A binder for this site on a Deinococcus HigB family toxin, from a type II toxin-antitoxin system, has to satisfy charged groups, greasy side chains and exposed backbone all at once. A short strand offers an aspartate, a histidine and a valine in a row, while nearby helices and a loop mix aromatic rings with polar groups. Covering the nonpolar parts risks stripping water from the polar ones, which then need new partners.

The binder is a nanobody, numbered sequentially along its chain, as is the target. All structures here are computer models, and every outcome is a prediction drawn from them rather than a measurement.

Target sequence: MGMNVISKRPLQAFWEKHADAREPLEAWYKTIRSRDLVSFEDLRTTFPYVDHVGPDYLIFNIKGNRYRLITRVKYVAKTLWIKDVLTHDEYSAWTPGD

Starting nanobody: EVQLVESGGGLVQPGGSLRLSCAASGVTGITIRGGWFRQAPGKGREFVATHESYGYGDRTNYADSVKGRFTISRDNAGNSVYLQMNSLRAEDTAVYYCLFLFRDSSRGGYRYYYWGQGTQVTVSS

This is the structural model for those sequences.
Amino acid sequence: MGMNVISKRPLQAFWEKHADAREPLEAWYKTIRSRDLVSFEDLRTTFPYVDHVGPDYLIFNIKGNRYRLITRVKYVAKTLWIKDVLTHDEYSAWTPGD
Amino acid sequence: EVQLVESGGGLVQPGGSLRLSCAASGVTGITIRGGWFRQAPGKGREFVATHESYGYGDRTNYADSVKGRFTISRDNAGNSVYLQMNSLRAEDTAVYYCLFLFRDSSRGGYRYYYWGQGTQVTVSS
Repeated sequence: MGMNVISKRPLQAFWEKHADAREPLEAWYKTIRSRDLVSFEDLRTTFPYVDHVGPDYLIFNIKGNRYRLITRVKYVAKTLWIKDVLTHDEYSAWTPGD
Repeated sequence: EVQLVESGGGLVQPGGSLRLSCAASGVTGITIRGGWFRQAPGKGREFVATHESYGYGDRTNYADSVKGRFTISRDNAGNSVYLQMNSLRAEDTAVYYCLFLFRDSSRGGYRYYYWGQGTQVTVSS
């Protein structure tokens, strides 16, 4: 049993505007839900380029360098919240919310 | 302990220039991103400019409202970030905040954003 991911809707909204993001985001979604991740080190075995931005953001590369998937994680709850999907340029202006 | 200190704010007439500086101290890792945001009275904090290093080269990004007038730069060590503000307008009046994203070895070696205290820029006749 893998991670609880909340929710798929922001992915769908993003690829409606960026069709080339659909396949990589669906692959990411399938992969993250299929694994029972317990730590950031564990996560890197599957996603070697994932970035941890404190306190609890995980930033994934999608379609190489083109897109960033912004999530928050709580490992003990086995839950990952999708916060946004951004283009490379949009990510340049992104900062964590409080 | 990481601290960011902005300087260079002040009162300036429209059409004038200011140069903001932000120095980070207590940094124990590589600085990945430096940038500036601003907040006018009664408004939310808005993006102004960022400079960051990627594996594919350095990148800058600017808010549309400041393109061609403001230039972001960093020193060679990456522990200071600057904002050259030219052709200032009344709508540029705000508190300007710097930010850094860097790897902080005192906090598990993860990357954290740090904000400065802010410096006031006032553009008025």

At the outset, the nanobody's CDR3 loop runs along the target's Asp51 to Gly54, its framework aromatics cover the target's Ala93 and Thr95, and its CDR2 reaches the target's His88. Each variant is built on and compared with the reference, the best design so far.

The first variant puts serine in place of Tyr56 in CDR2 and threonine in place of Ser105 in CDR3. Neither original residue keeps hold of the target. The variant ranks about level with the reference, which stays. The new side chains are equally uninvolved. Elsewhere, binder Gly109 and Tyr110 gain hydrogen bonds to target His52 and Glu41, and binder Tyr112 leaves target Gly54, to no net effect.

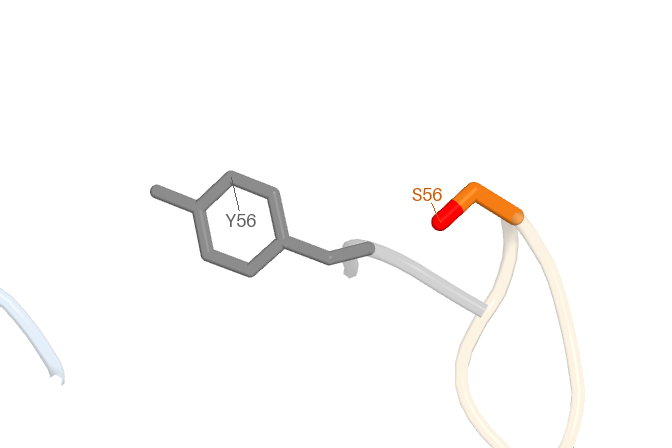
Serine in place of Tyr56, with the old side chain gray and the new one orange; target residues, blue in these close-ups, are too distant to appear. Throughout, dashed lines are the polar contacts of just the one model drawn; the text goes by what most predictions agree on, which may be fewer bonds.

Threonine in place of the binder's Ser53 adds a methyl group to a CDR2 residue with no lasting target contact. Predicted binding is essentially unchanged, and the edit is dropped. The threonine finds no partner either.

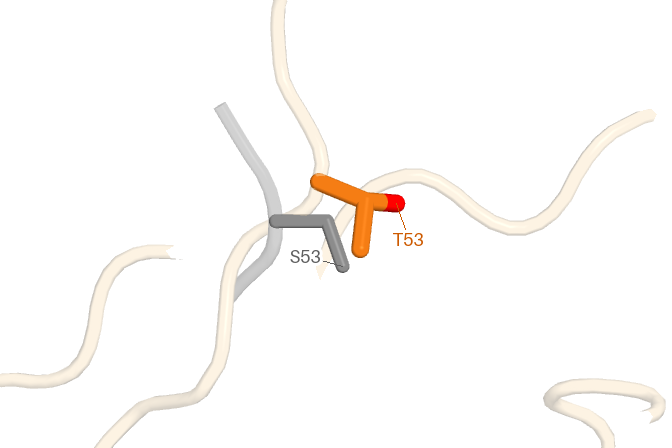
Threonine in place of binder Ser53, with no target residue near enough to draw.

Isoleucine in place of Leu101 moves the branch point of a CDR3 side chain that only grazes the target's Val53. This variant ranks far higher and becomes the reference. Ile101 itself makes no sustained contact. Binder Gly109 gains a backbone hydrogen bond with target His52, while binder Arg33 loses its bonds to the backbone of target Tyr91 and Trp94, and binder Arg111 leaves target Val53. These contacts do not explain the gain, since the Gly109 bond also appeared in the first variant. Perhaps the beta-branched side chain steadies the base of the loop.

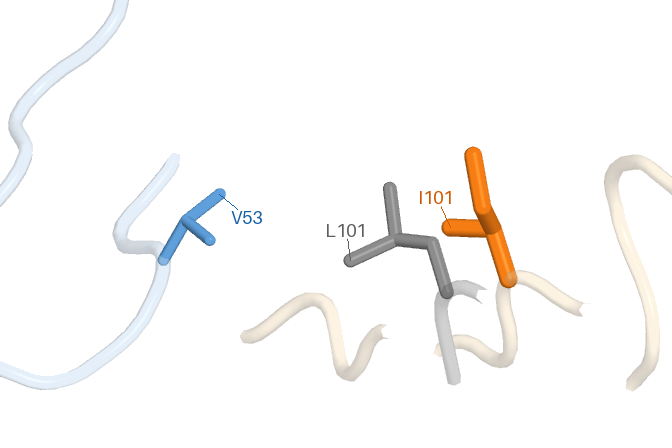
Isoleucine in place of Leu101, shown with target Val53.

Two CDR3 edits follow, aspartate in place of Gly109 and histidine in place of Tyr110. The glycine pairs with the backbone of target His52, and the tyrosine lies against target Phe40 and His52. The result is a far poorer predicted binder and is discarded. Its placement on the target is too uncertain for contacts to be read, and neither edit can be singled out.

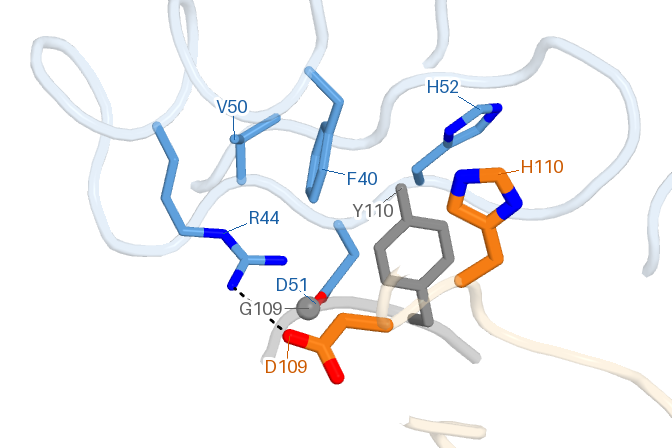
Aspartate in place of Gly109 and histidine in place of Tyr110, with target Phe40, Arg44, Asp51 and His52.

Another variant has serine in place of Gly108, which brushes the target's Phe40 and Arg44, and methionine in place of Tyr110, the ring against target Phe40 and His52. It ranks far lower. Ser108 meets Phe40 and bonds to Arg44 through its backbone, but Met110 trades Phe40 for target Gly54. Binder Arg111 gains a backbone bond there, while binder Gly109 loses its bond to His52 and binder Asn61 its bond to target Asp89. The loop seems to settle differently, at the cost of existing contacts.

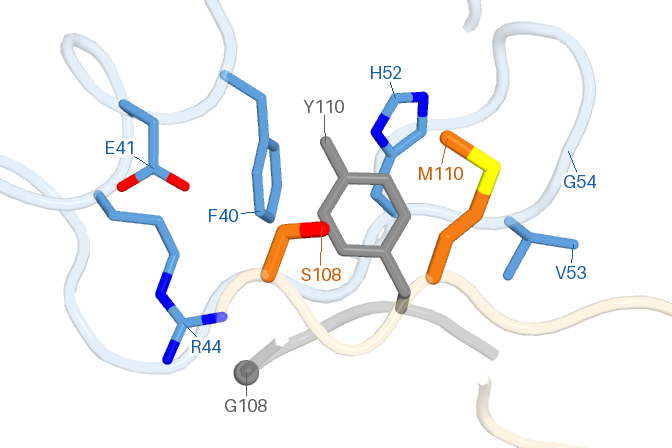
Serine in place of Gly108 and methionine in place of Tyr110, with target Phe40, Arg44, His52 and Gly54.

Phenylalanine in place of Tyr110 removes a hydroxyl from that same ring. It comes with lysine in place of Arg111, which forms a salt bridge with target Asp51 and pairs with the backbone of target His52. The variant is predicted to bind far more weakly, leaving the reference as it is. Yet the new residues keep those contacts, Lys111 also reaches target Val53, and binder Arg103 adds a salt bridge to Asp51. The missing hydroxyl may matter, but the contacts offer no clear explanation.

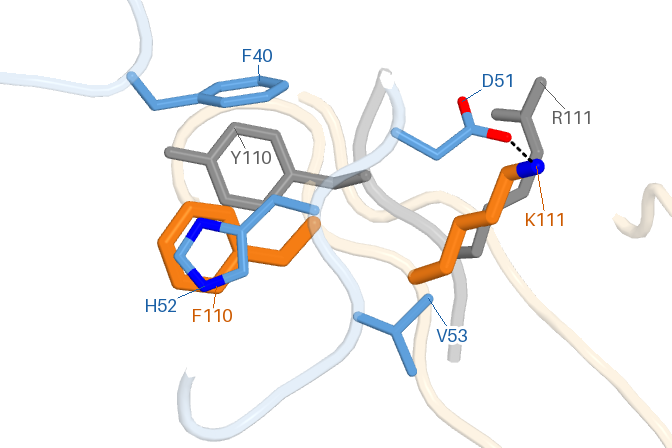
Phenylalanine in place of Tyr110 and lysine in place of Arg111, with target Phe40, Asp51, His52 and Val53.

Phenylalanine in place of both Gly109 and Tyr110 alters the backbone partner of target His52 and the ring beside target Phe40. This pair ranks far lower, and the model cannot place it reliably on the target. A bulky ring may fit badly where glycine sat, although the edit at 110 could be equally responsible.

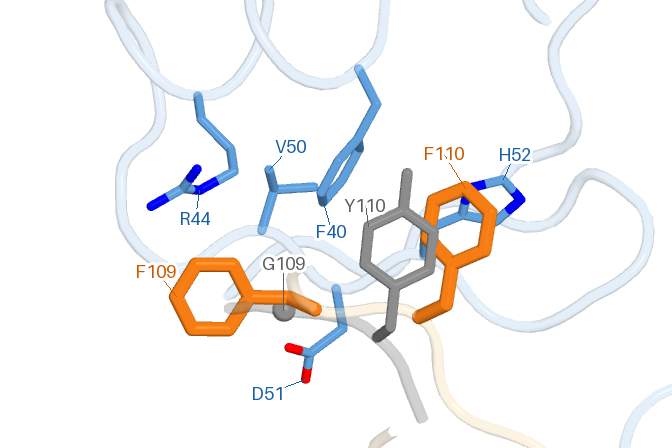
Phenylalanine in place of Gly109 and Tyr110, with target Phe40, Arg44, Asp51 and His52.

Earlier in CDR3, aspartate in place of Ser106 is combined with proline in place of Gly108. The serine is clear of the target, and the glycine skims target Phe40 and Arg44. The variant is a better predicted binder, so both edits enter the reference. Contacts hardly change: Asp106 stays free and Pro108 touches just as lightly. Proline may stiffen the loop in a useful shape, or the negative charge may suit nearby Arg44, but the two contributions cannot be separated.

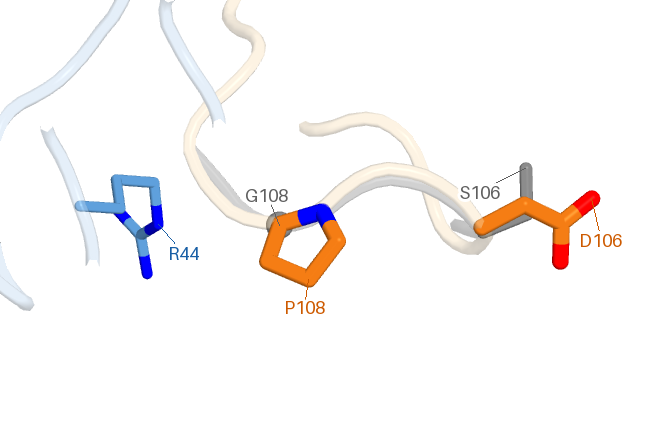
Aspartate in place of Ser106 and proline in place of Gly108, with target Arg44.

Serine in place of Thr31 in CDR1 accompanies threonine in place of Ser53 in CDR2, two binder positions that do not engage the target. The ranking barely moves, and neither is kept. Both remain out of contact, and a new salt bridge between binder Arg59 and target Asp89 brings no evident benefit.

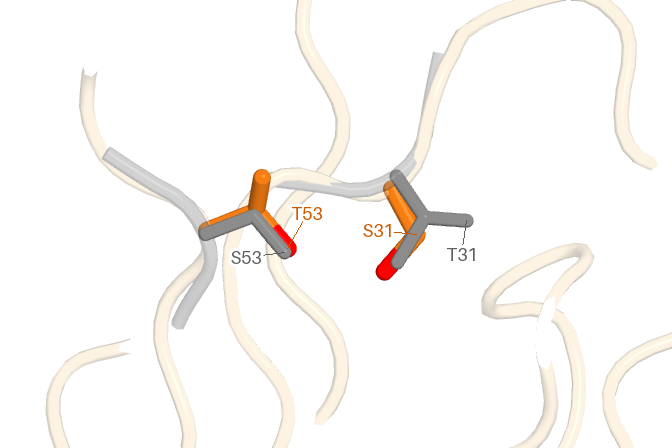
Serine in place of Thr31 and threonine in place of binder Ser53, with no target residue in range.

Threonine in place of both Arg33 and Arg59 removes two positive charges. Arg33, in CDR1, lightly touches target Tyr91, Ser92 and Trp94, while Arg59, in CDR2, rests on target His88 and hydrogen-bonds to it. Predicted binding is weaker, and the reference stands. Neither short threonine keeps contact with the target. Lost reach is a plausible cause, though this variant cannot say at which position.

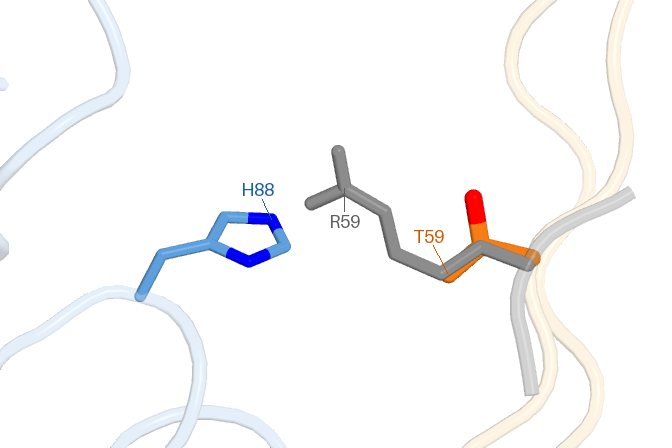
Threonine in place of Arg59, shown with target His88.

Next come lysine in place of Tyr54, a CDR2 residue in glancing contact with target Asn65, and tyrosine in place of Gly109, the backbone partner of target His52. The combination ranks lower and is set aside. Lys54 holds nothing, whereas Tyr109 keeps the backbone bond and adds contact with target Phe40 and Arg44. That extra contact may come with strain in the loop, or the CDR2 edit may carry the cost.

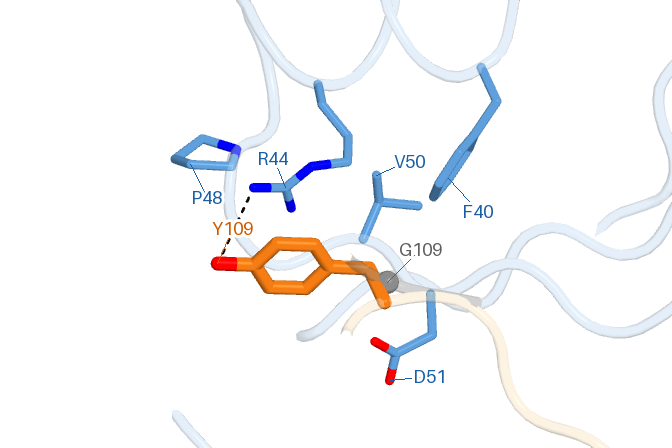
Tyrosine in place of Gly109, with target Phe40, Arg44, Pro48, Val50 and Asp51.

Glutamate in place of Asp58 lengthens an acidic CDR2 side chain that has no regular partner on the target. The two designs rank about equally, so aspartate stays. Glu58 also remains unpaired, which probably makes its length unimportant.

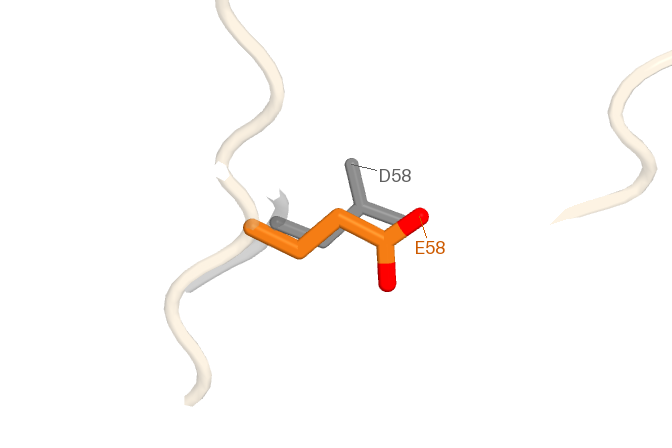
Glutamate in place of Asp58, with no target residue close enough to show.

Tyrosine in place of Gly109, opposite target His52, now appears with tryptophan in place of Tyr113, the CDR3 ring that covers target Val53, Trp94, Thr95 and Pro96. This is a far poorer predicted binder than the reference. Trp113 covers the same four residues, and Tyr109 again meets target Phe40 and Arg44. Binder Arg33 gains bonds to the backbone of target Tyr91 and Ser92, but binder Tyr110 loses a hydrogen bond it has been making to target Glu41. The drop exceeds that of the previous Tyr109 variant, hinting that the larger ring at 113 adds a cost.

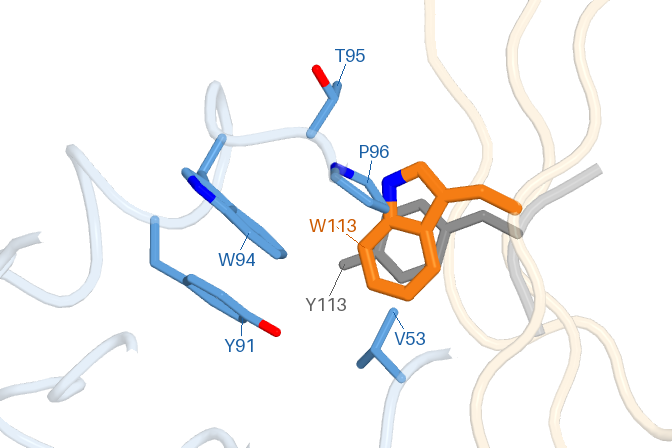
Tryptophan in place of Tyr113, with target Val53, Tyr91, Trp94, Thr95 and Pro96.

Proline in place of Arg59 removes, on its own, the side chain that leans on and bonds to target His88. The variant ranks much the same and is not adopted. Pro59 keeps no contact with the target, so that bond appears dispensable. The earlier loss with two threonines may therefore come from position 33, or from threonine itself at 59.

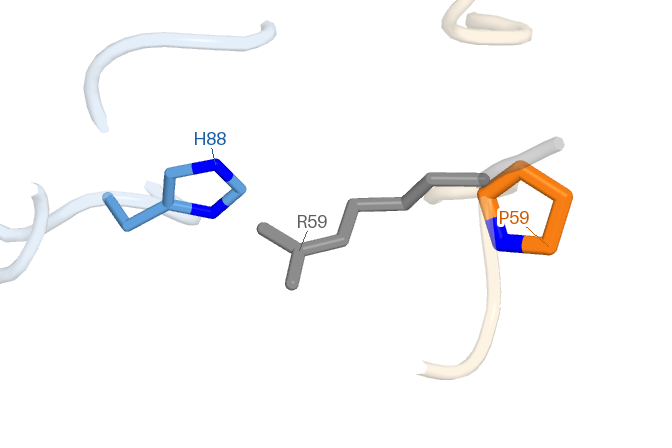
Proline in place of Arg59, shown with target His88.

Valine in place of Ile32, a CDR1 residue away from the target, is paired with leucine in place of Arg111, the salt-bridge partner of target Asp51. The variant is predicted to bind more tightly and takes over as the reference. Val32 stays out of contact. Leu111 preserves the backbone bond with target His52 and lies against target Asp51 and Val53. Binder Arg103 now pairs with Asp51, and binder Arg59 with target Asp89. Leucine plausibly supplies nonpolar packing while Arg103 satisfies the charge. However, the poorly ranked Lys111 variant showed similar contacts, and Val32 may share the credit.

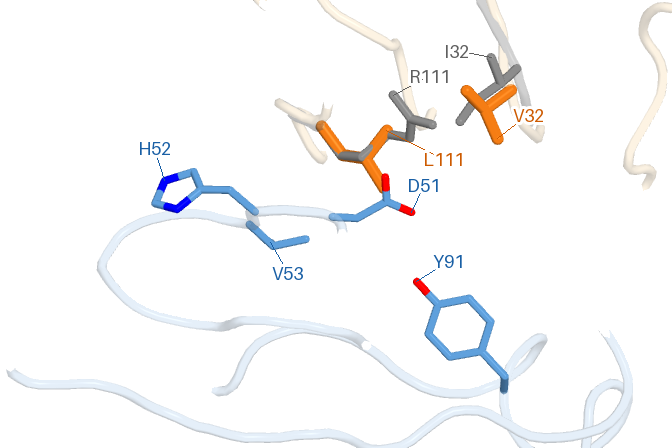
Valine in place of Ile32 and leucine in place of Arg111, with target Asp51, His52, Val53 and Tyr91.

Aspartate in place of Arg59 reverses the charge facing target His88 and Asp89, and tryptophan in place of Leu111 enlarges the side chain on target Asp51 and Val53. Together they rank far lower and are rejected. Asp59 only grazes His88. Trp111 hydrogen-bonds to Asp51 and keeps the backbone pairing, but leaves Val53, and the salt bridge from binder Arg103 disappears. Repulsion near Asp89 and crowding near Asp51 are both plausible causes.

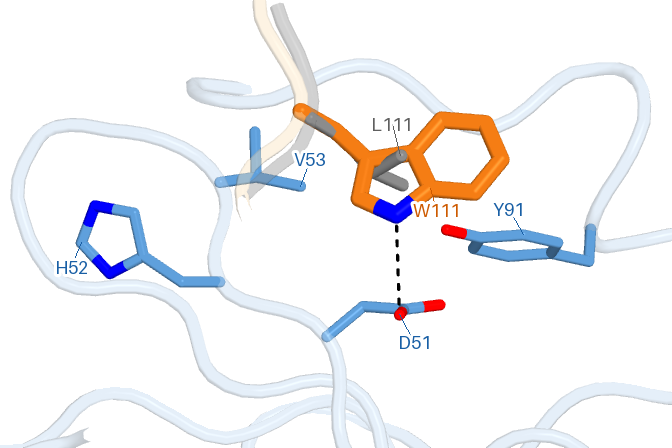
Tryptophan in place of Leu111, with target Asp51, His52, Val53 and Tyr91.

Lysine in place of Gly109 changes only the residue whose backbone pairs with target His52. Predicted binding is far weaker, so glycine stays. Lys109 retains the pairing, touches target Phe40 and Arg44, and bonds to the backbone of target Pro48, but binder Tyr110 again loses target Glu41. Since acidic, aromatic and basic replacements all appear in lower-ranked variants, the likely need is for glycine's small size or backbone freedom.

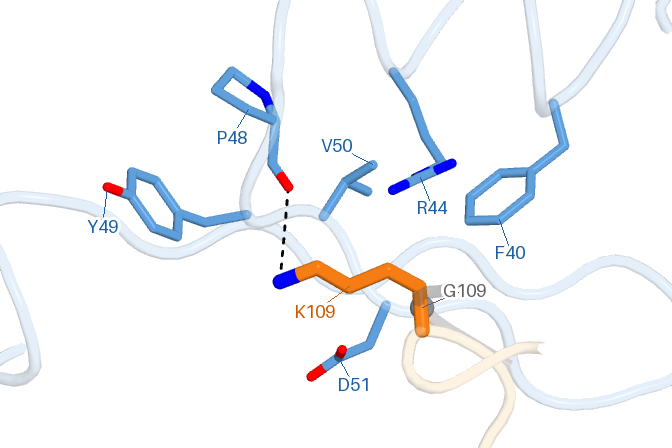
Lysine in place of Gly109, with target Phe40, Arg44, Pro48, Val50 and Asp51.

The best design overall carries Val32, Ile101, Asp106, Pro108 and Leu111. It ranks far higher than the starting nanobody, and its interface is modelled with confidence.

Final nanobody: EVQLVESGGGLVQPGGSLRLSCAASGVTGITVRGGWFRQAPGKGREFVATHESYGYGDRTNYADSVKGRFTISRDNAGNSVYLQMNSLRAEDTAVYYCLFIFRDSDRPGYLYYYWGQGTQVTVSS

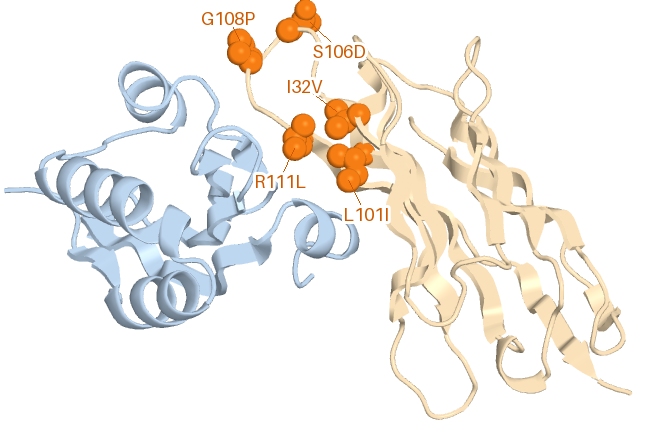
The final complex, with the target pale blue, the binder pale orange and the side chains that differ from the start as orange spheres.

For this target, the predictions favor a CDR3 that pairs with the backbone of target His52 through binder positions 109 and 111. They favor glycine at 109, tyrosine at 110 to meet target Phe40, His52 and Glu41, and a medium nonpolar side chain at 111 against target Val53, with binder Arg103 answering target Asp51. Binder Tyr113, Phe37, Phe47 and Trp115 provide aromatic cover for the target's Ser92 to Pro96, while binder Glu52, Arg59 and Asn61 supply polar partners for target His88 and Asp89. Residues with little contact count too: isoleucine at 101 gives the largest predicted gain, and the Asp106 and Pro108 pair helps further.

The clearest thing to avoid is a side chain at 109, even one that adds contacts. Replacing Tyr110, putting tryptophan at 111 or 113, and putting an acid at 59 also look unfavorable, although each is seen only alongside another edit.